# Minibinder mutations against Campylobacter phospholipid:lipid A palmitoyltransferase

The target is phospholipid:lipid A palmitoyltransferase from Campylobacter.

Target sequence: MVRKIFLFVLLLSSIFADEDFLTTLKKEFIKAKDEGKPALIIPINTWHNRWFYDDEHLSRYNEKPLGLGFAQWISEEKINYGLFGIVFNDSNYHLQTMFGYIKHYHLNDDVVKFSLGYIVGLTQRKEYWYIPIPLPLPSASLSYKKLAVQFAYVPGVKNNGNVLFSWISWTF

Starting minibinder: SKKEFVKAYARIALKVAREHGDDPEEVKEFEELVNETLEEVDESPEDEVALVFARFLQELLEFHQ

All structures and binding effects described here are computed predictions, not measurements.

## Round 1: K2L, A54S, R55F

The starting design is the first template. Its Lys2, in helix 1, lies against target Phe16. In helix 3, Ala54 meets target Val9, Leu12 and Ser13, while Arg55 grazes Val9.

Together the mutations are predicted to weaken binding, and the template stays. The variant cannot be placed reliably on the target, so its contacts offer no clue to which change is responsible.

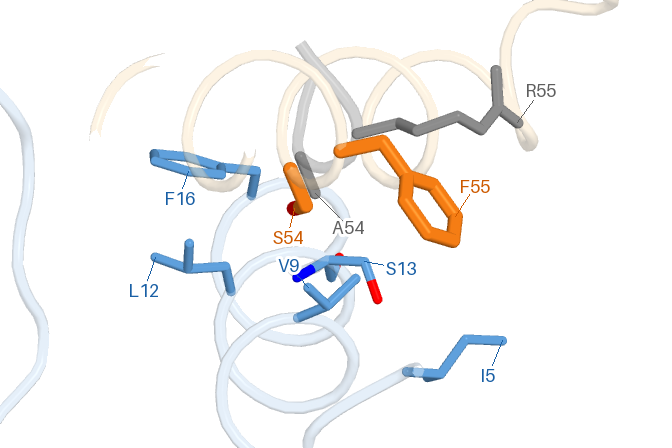
A54S and R55F near target Val9, Leu12 and Ser13, with old side chains in gray, new ones in orange and target residues in blue. Only one of the repeated predictions is pictured each time, with dashes for its possible hydrogen bonds; only those that persist from model to model count as bonds in the text.

## Round 2: A54K

Binder Ala54, facing Val9, Leu12 and Ser13 on the target helix, becomes a long, charged lysine.

The mutation is predicted to be tolerated, without a clear gain, and is not kept. Lys54 retains Val9 and Ser13 and exchanges Leu12 for Leu10. Nearby, binder Ala50 loses Ser13. The lysine's flexible hydrocarbon stem can probably lie along the helix while its charge stays exposed.

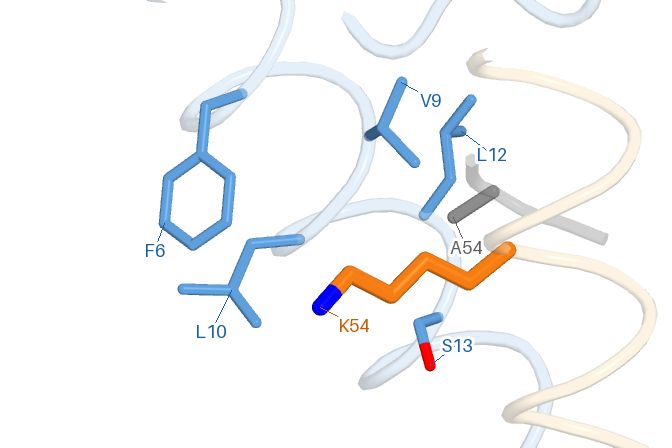
A54K beside target Val9, Leu10, Leu12 and Ser13.

## Round 3: E26L, F53L, Q65M

Binder Glu26, in helix 2, touches target Trp129. Phe53, in helix 3, rests against target Phe16, and the terminal Gln65 meets target Glu127 and Trp129.

The modelled interface deteriorates sharply, leaving the template unchanged. No dependable binding arrangement emerges. Removing the aromatic partner of Phe16 is a possible cause, but the three mutations cannot be separated.

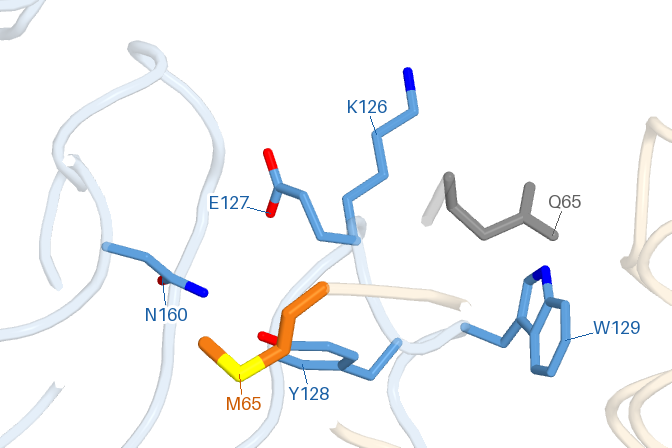
Q65M near target Glu127 and Trp129, with the variant laid onto the earlier design's pose.

## Round 4: L51H, L57S, Q65E

In binder helix 3, Leu51 brushes target Val9 and Ser13, and Leu57 contacts Leu12 and Pro134. Just beyond the helix, Gln65 touches target Glu127 and Trp129.

The variant performs about as well as the template in silico and is set aside. His51 remains peripheral, Ser57 meets Phe8 and Pro134, and Glu65 only skims Asn160. Binder Phe53 picks up target Leu12, perhaps compensating for the lost leucine at 57.

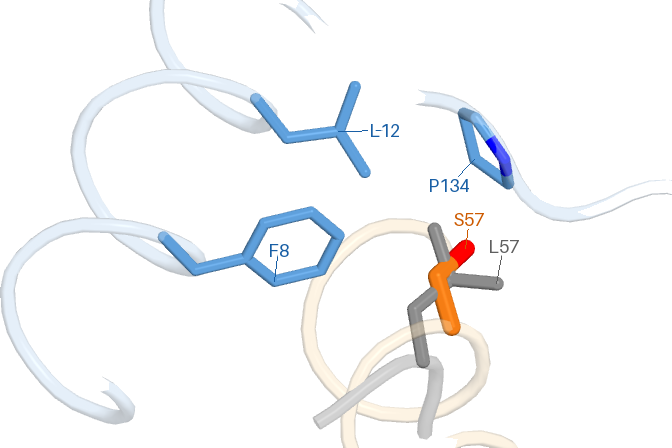
L57S among target Phe8, Leu12 and Pro134.

## Round 5: K2L

Binder Lys2, which lies against target Phe16, is now changed to leucine on its own.

This is predicted to be damaging, so the lysine stays. Leu2 makes no lasting contact, and binder Phe5 and Val6 also lose Phe16. Lysine's reach and polar tip may help hold the start of helix 1 against the target. The same mutation could account for some of the loss in round 1.

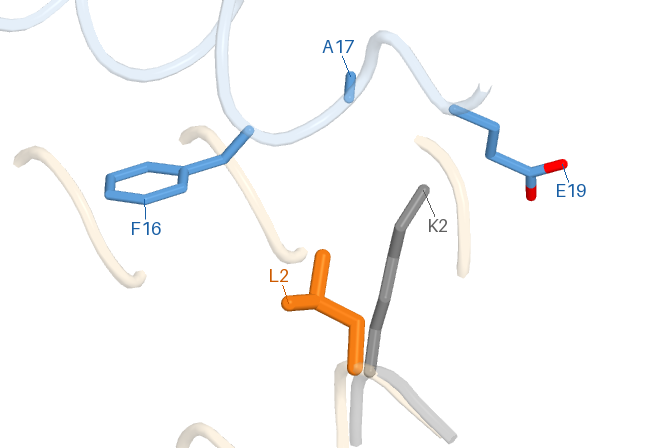
K2L near target Phe16, Ala17 and Glu19.

## Round 6: A13W, Q58L, Q65H

Binder Ala13, in helix 1, sits against Ile131 of the target loop. Gln58, in helix 3, contacts target Ile5 and Val9, while Gln65 touches Glu127 and Trp129.

The combination underperforms in silico and is dropped. Its position on the target is uncertain. Tryptophan may be too bulky for the space Ala13 occupies, although no variant tests that alone.

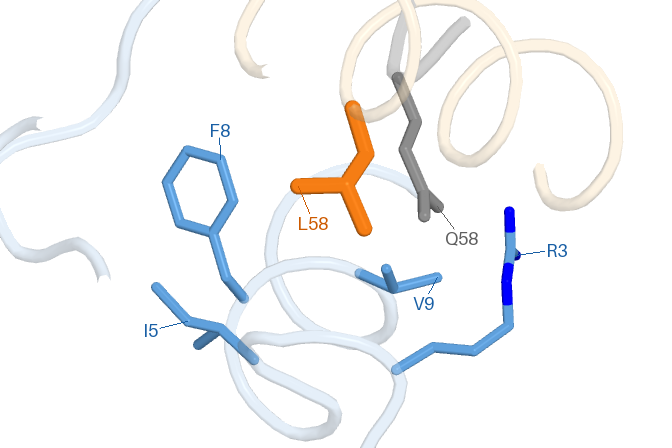
Q58L near target Ile5, Phe8 and Val9.

## Round 7: F30M

Phe30, in binder helix 2, contacts both Trp129 and Ile131 of the target loop. Methionine keeps the position hydrophobic but removes the ring.

Predicted binding weakens, and Phe30 is retained. The variant settles into no trustworthy pose. A rigid, flat ring plausibly supports these loop residues, or the binder's own core, better than a flexible chain does.

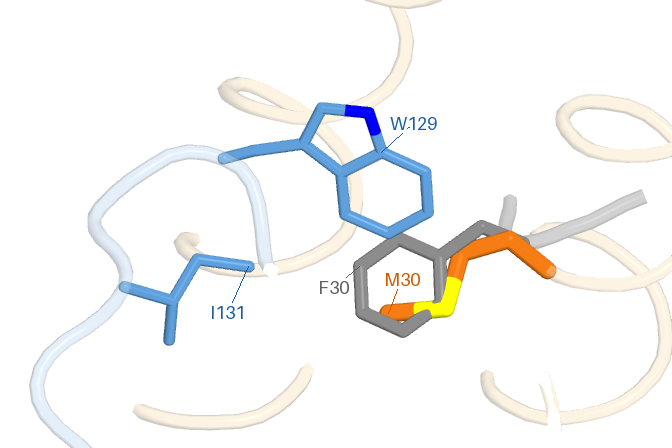
F30M beside target Trp129 and Ile131.

## Round 8: A54G

Binder Ala54 meets target Val9, Leu12 and Ser13 in the template, and glycine removes its methyl group.

The modelled interface is essentially as good as before, and the template stands. Gly54 only grazes Val9 and Ser13, while the backbone of binder Ala50 gains a hydrogen bond to Ser13. With both lysine and glycine tolerated, the alanine's own packing seems to contribute little.

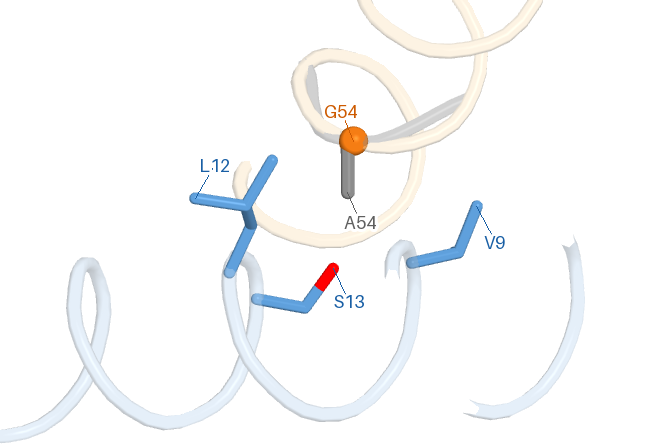
A54G facing target Val9, Leu12 and Ser13.

## Round 9: H20N

His20, late in binder helix 1, rests against target Trp129. Asparagine is smaller and carries an amide.

The mutation is predicted to strengthen binding, and this variant becomes the template. Asn20 keeps the contact with Trp129 and adds a hydrogen bond to its backbone. Loops often leave backbone groups unpaired, and the short amide appears well placed to satisfy one.

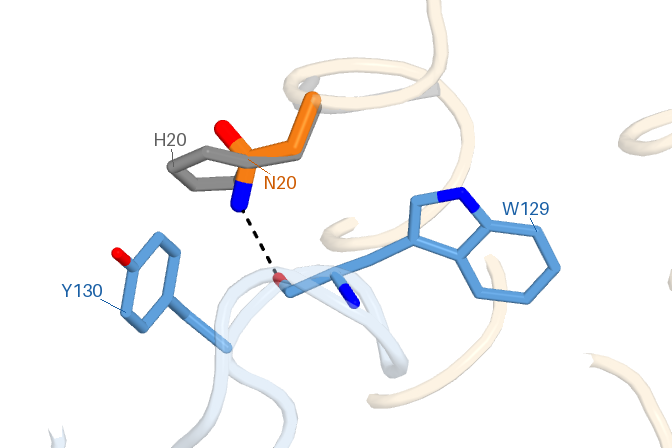
H20N beside target Trp129 and Tyr130.

## Round 10: K2R, A13P, F30Y

In the new template, binder Lys2 lightly touches target Phe16 and Ala17. Ala13 contacts Ile131, and Phe30 meets Trp129 and Ile131.

The set is predicted to be severely damaging and is discarded. No reliable complex is obtained. Proline, which lacks a backbone NH, probably disrupts the middle of helix 1, though the arginine and the tyrosine's hydroxyl may also contribute.

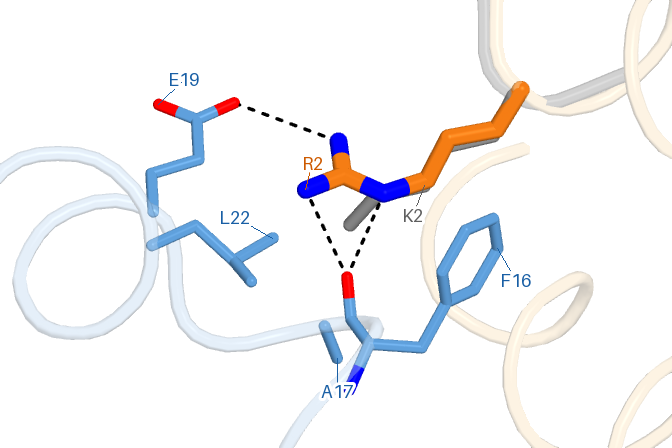
K2R near target Phe16, Ala17 and Glu19.

## Round 11: E40W

Glu40, in binder helix 2, has no persistent contact with the target.

Tryptophan here leaves predicted binding about the same and is not adopted. Trp40 also fails to engage the target, and binder Ala54 loses Leu12. The position seems too far outside the interface for a large hydrophobic side chain to help.

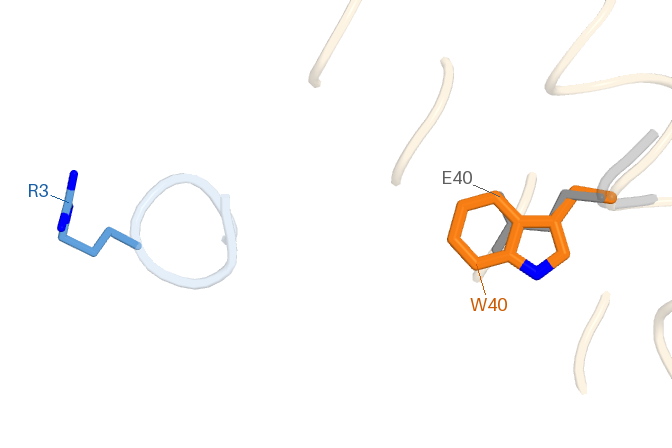
E40W with target Arg3.

## Round 12: V16N, E62L, H64L

Binder Val16, in helix 1, contacts target Ile131. Near the end of helix 3, Glu62 has no regular partner on the target, and His64 lies against Glu127 and Tyr128.

The modelled interface improves, and all three mutations enter the template. Asn16 keeps Ile131, Leu62 brushes target Val2 and Ile5, and Leu64 meets Tyr128 and Trp129. Binder Leu61 gains Ile5, while Ala50 and Ala54 lose some contact with the target helix. The new leucines may suit the nonpolar surfaces around the binder's C-terminus, but the gain belongs to the set as a whole.

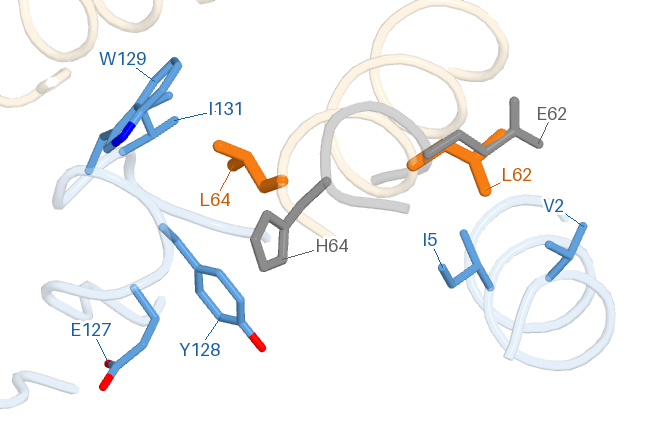
H64L and E62L near target Val2, Ile5, Tyr128 and Trp129, with the old binder laid onto the new pose.

## Round 13: Y9F, A17H, A54L

In binder helix 1, Tyr9 touches target Pro132 and hydrogen-bonds to its backbone, and Ala17 sits against Trp129. Ala54 contacts target Ser13.

This variant falls far below the template in silico and is not carried forward. Its placement is too uncertain to interpret. Phenylalanine lacks the hydroxyl needed for the Pro132 bond, and the larger residues at 17 and 54 could cause crowding. Any of these may matter.

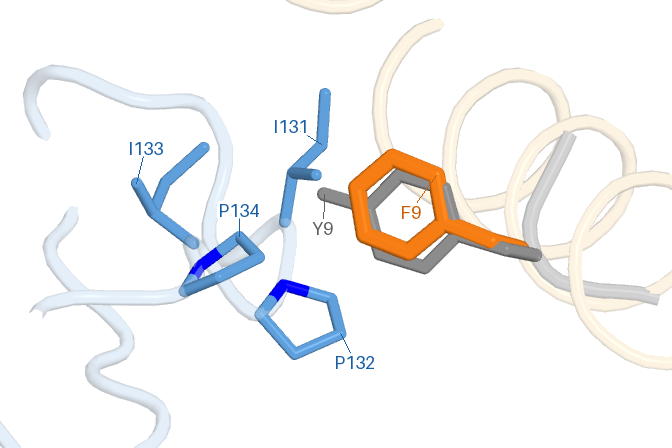
Y9F near target Ile131, Pro132 and Ile133.

## Round 14: L61K

Leu61, in binder helix 3, bridges Ile5 on the target helix and Ile133 on a target strand.

Lysine is predicted to weaken binding, so the leucine remains. Lys61 holds no stable contact, and a new one between binder Glu26 and target Trp129 does not make up the difference. A charge is probably unwelcome between these isoleucines.

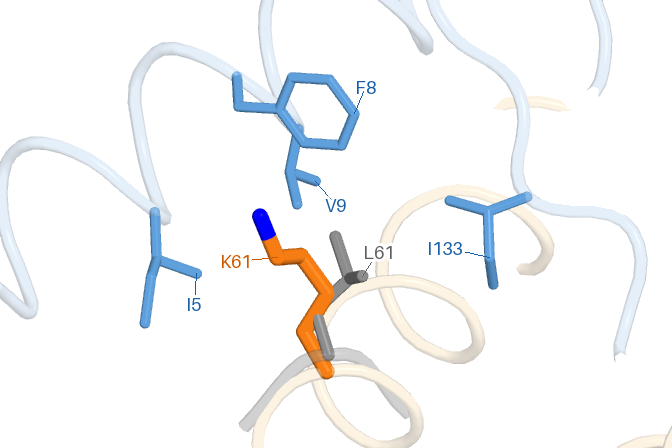
L61K near target Ile5, Phe8 and Ile133.

## Round 15: Q58A

Binder Gln58, in helix 3, contacts target Val9. Alanine trims it to a methyl group.

The change is predicted to be neutral, and the template is kept. Ala58 still reaches Val9. Elsewhere, binder Leu57 loses Leu12 and Glu26 gains Trp129. The glutamine's amide appears dispensable.

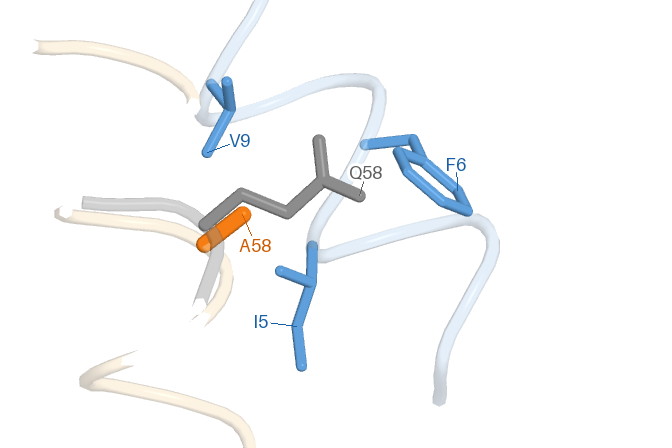
Q58A near target Ile5, Phe6 and Val9.

## Round 16: E26K, L60M, F63L

Binder Glu26, in helix 2, just grazes target Trp129. In helix 3, Leu60 meets Ile131 and Phe63 lies against Trp129.

The combination is predicted to be advantageous and becomes the template. Lys26 now rests against Trp129, while Met60 and Leu63 keep their predecessors' partners. Binder Asp22 gains a hydrogen bond to Trp129 and Val27 gains contact with it, as Phe30 loses it. The tryptophan may be better seated, and lysine often pairs well with an indole ring, but no single mutation can be credited.

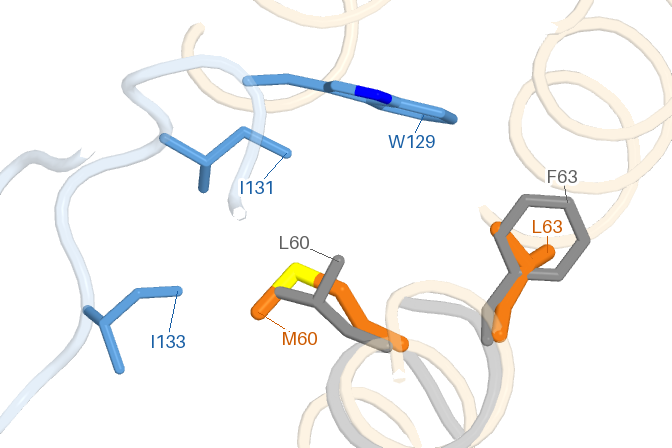
L60M and F63L around target Trp129, Ile131 and Ile133.

## Round 17: K2R, Y9L, F53L

Binder Lys2 now touches target Phe16, hydrogen-bonds to its backbone and forms a salt bridge with Glu19. Tyr9 bonds to the backbone of target Pro132, and Phe53 contacts Phe16.

Predicted binding drops steeply, and the template holds. Arg2 contacts Phe16 and Ala17 and bonds to their backbones, but lacks the salt bridge. Leu9 touches Pro132 without a hydrogen bond, and Leu53 still meets Phe16. Binder Leu61 loses Ile133, which Met60 picks up, and Leu63 loses Trp129. The missing polar links and the smaller residue at 53 are all plausible causes.

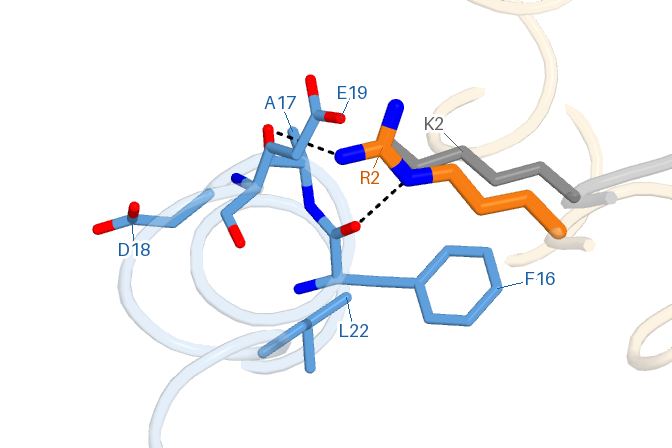
K2R near target Phe16, Ala17 and Glu19.

## The final design

The best design overall comes from round 16 and carries V16N, H20N, E26K, L60M, E62L, F63L and H64L. It far outperforms the starting design in silico, and its interface is predicted with confidence.

Final sequence: SKKEFVKAYARIALKNARENGDDPEKVKEFEELVNETLEEVDESPEDEVALVFARFLQEMLLLLQ

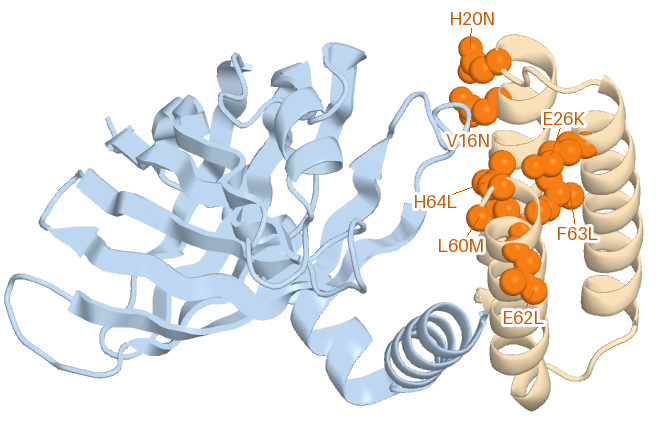
The final complex, with the target in pale blue, the binder in pale orange and side chains that differ from the start as orange spheres.

## What the target wants from a binder

The predictions favor a binder that covers both the target's hydrophobic N-terminal helix and its stretch from Tyr128 to Ile133, with a few well-placed polar links.

On the loop, target Trp129 is surrounded by binder Ala17, Asn20, Asp22, Lys26, Val27, Leu63 and Leu64. The short amide at 20, which bonds to the backbone, is the only improvement traced to a single mutation. Target Ile131 sits among Ala13, Asn16, Phe30 and Met60. Phenylalanine is preferred to methionine at 30, and a small, helix-forming residue is the cautious choice at 13.

On the helix, target Phe16 is met by binder Lys2, Phe5, Val6, Ala50 and Phe53. Lysine is favored over leucine at 2, where it can also reach Glu19. At the other end, the models favor a hydrophobic residue at 61 for target Ile5, Phe8 and Ile133, with Leu62 alongside covering Val2 and Ile5.

Binder Tyr9, with its bond to target Pro132, and Phe53 look worth preserving. Every variant replacing either fares much worse in silico, though always with other mutations present.

The predictions argue against a charge at 61, losing the ring at 30 and, less directly, proline within helix 1. There is more freedom at 54, which accepts lysine or glycine, and at 58, which accepts alanine. Added bulk away from the interface, as at 40, brings no predicted benefit.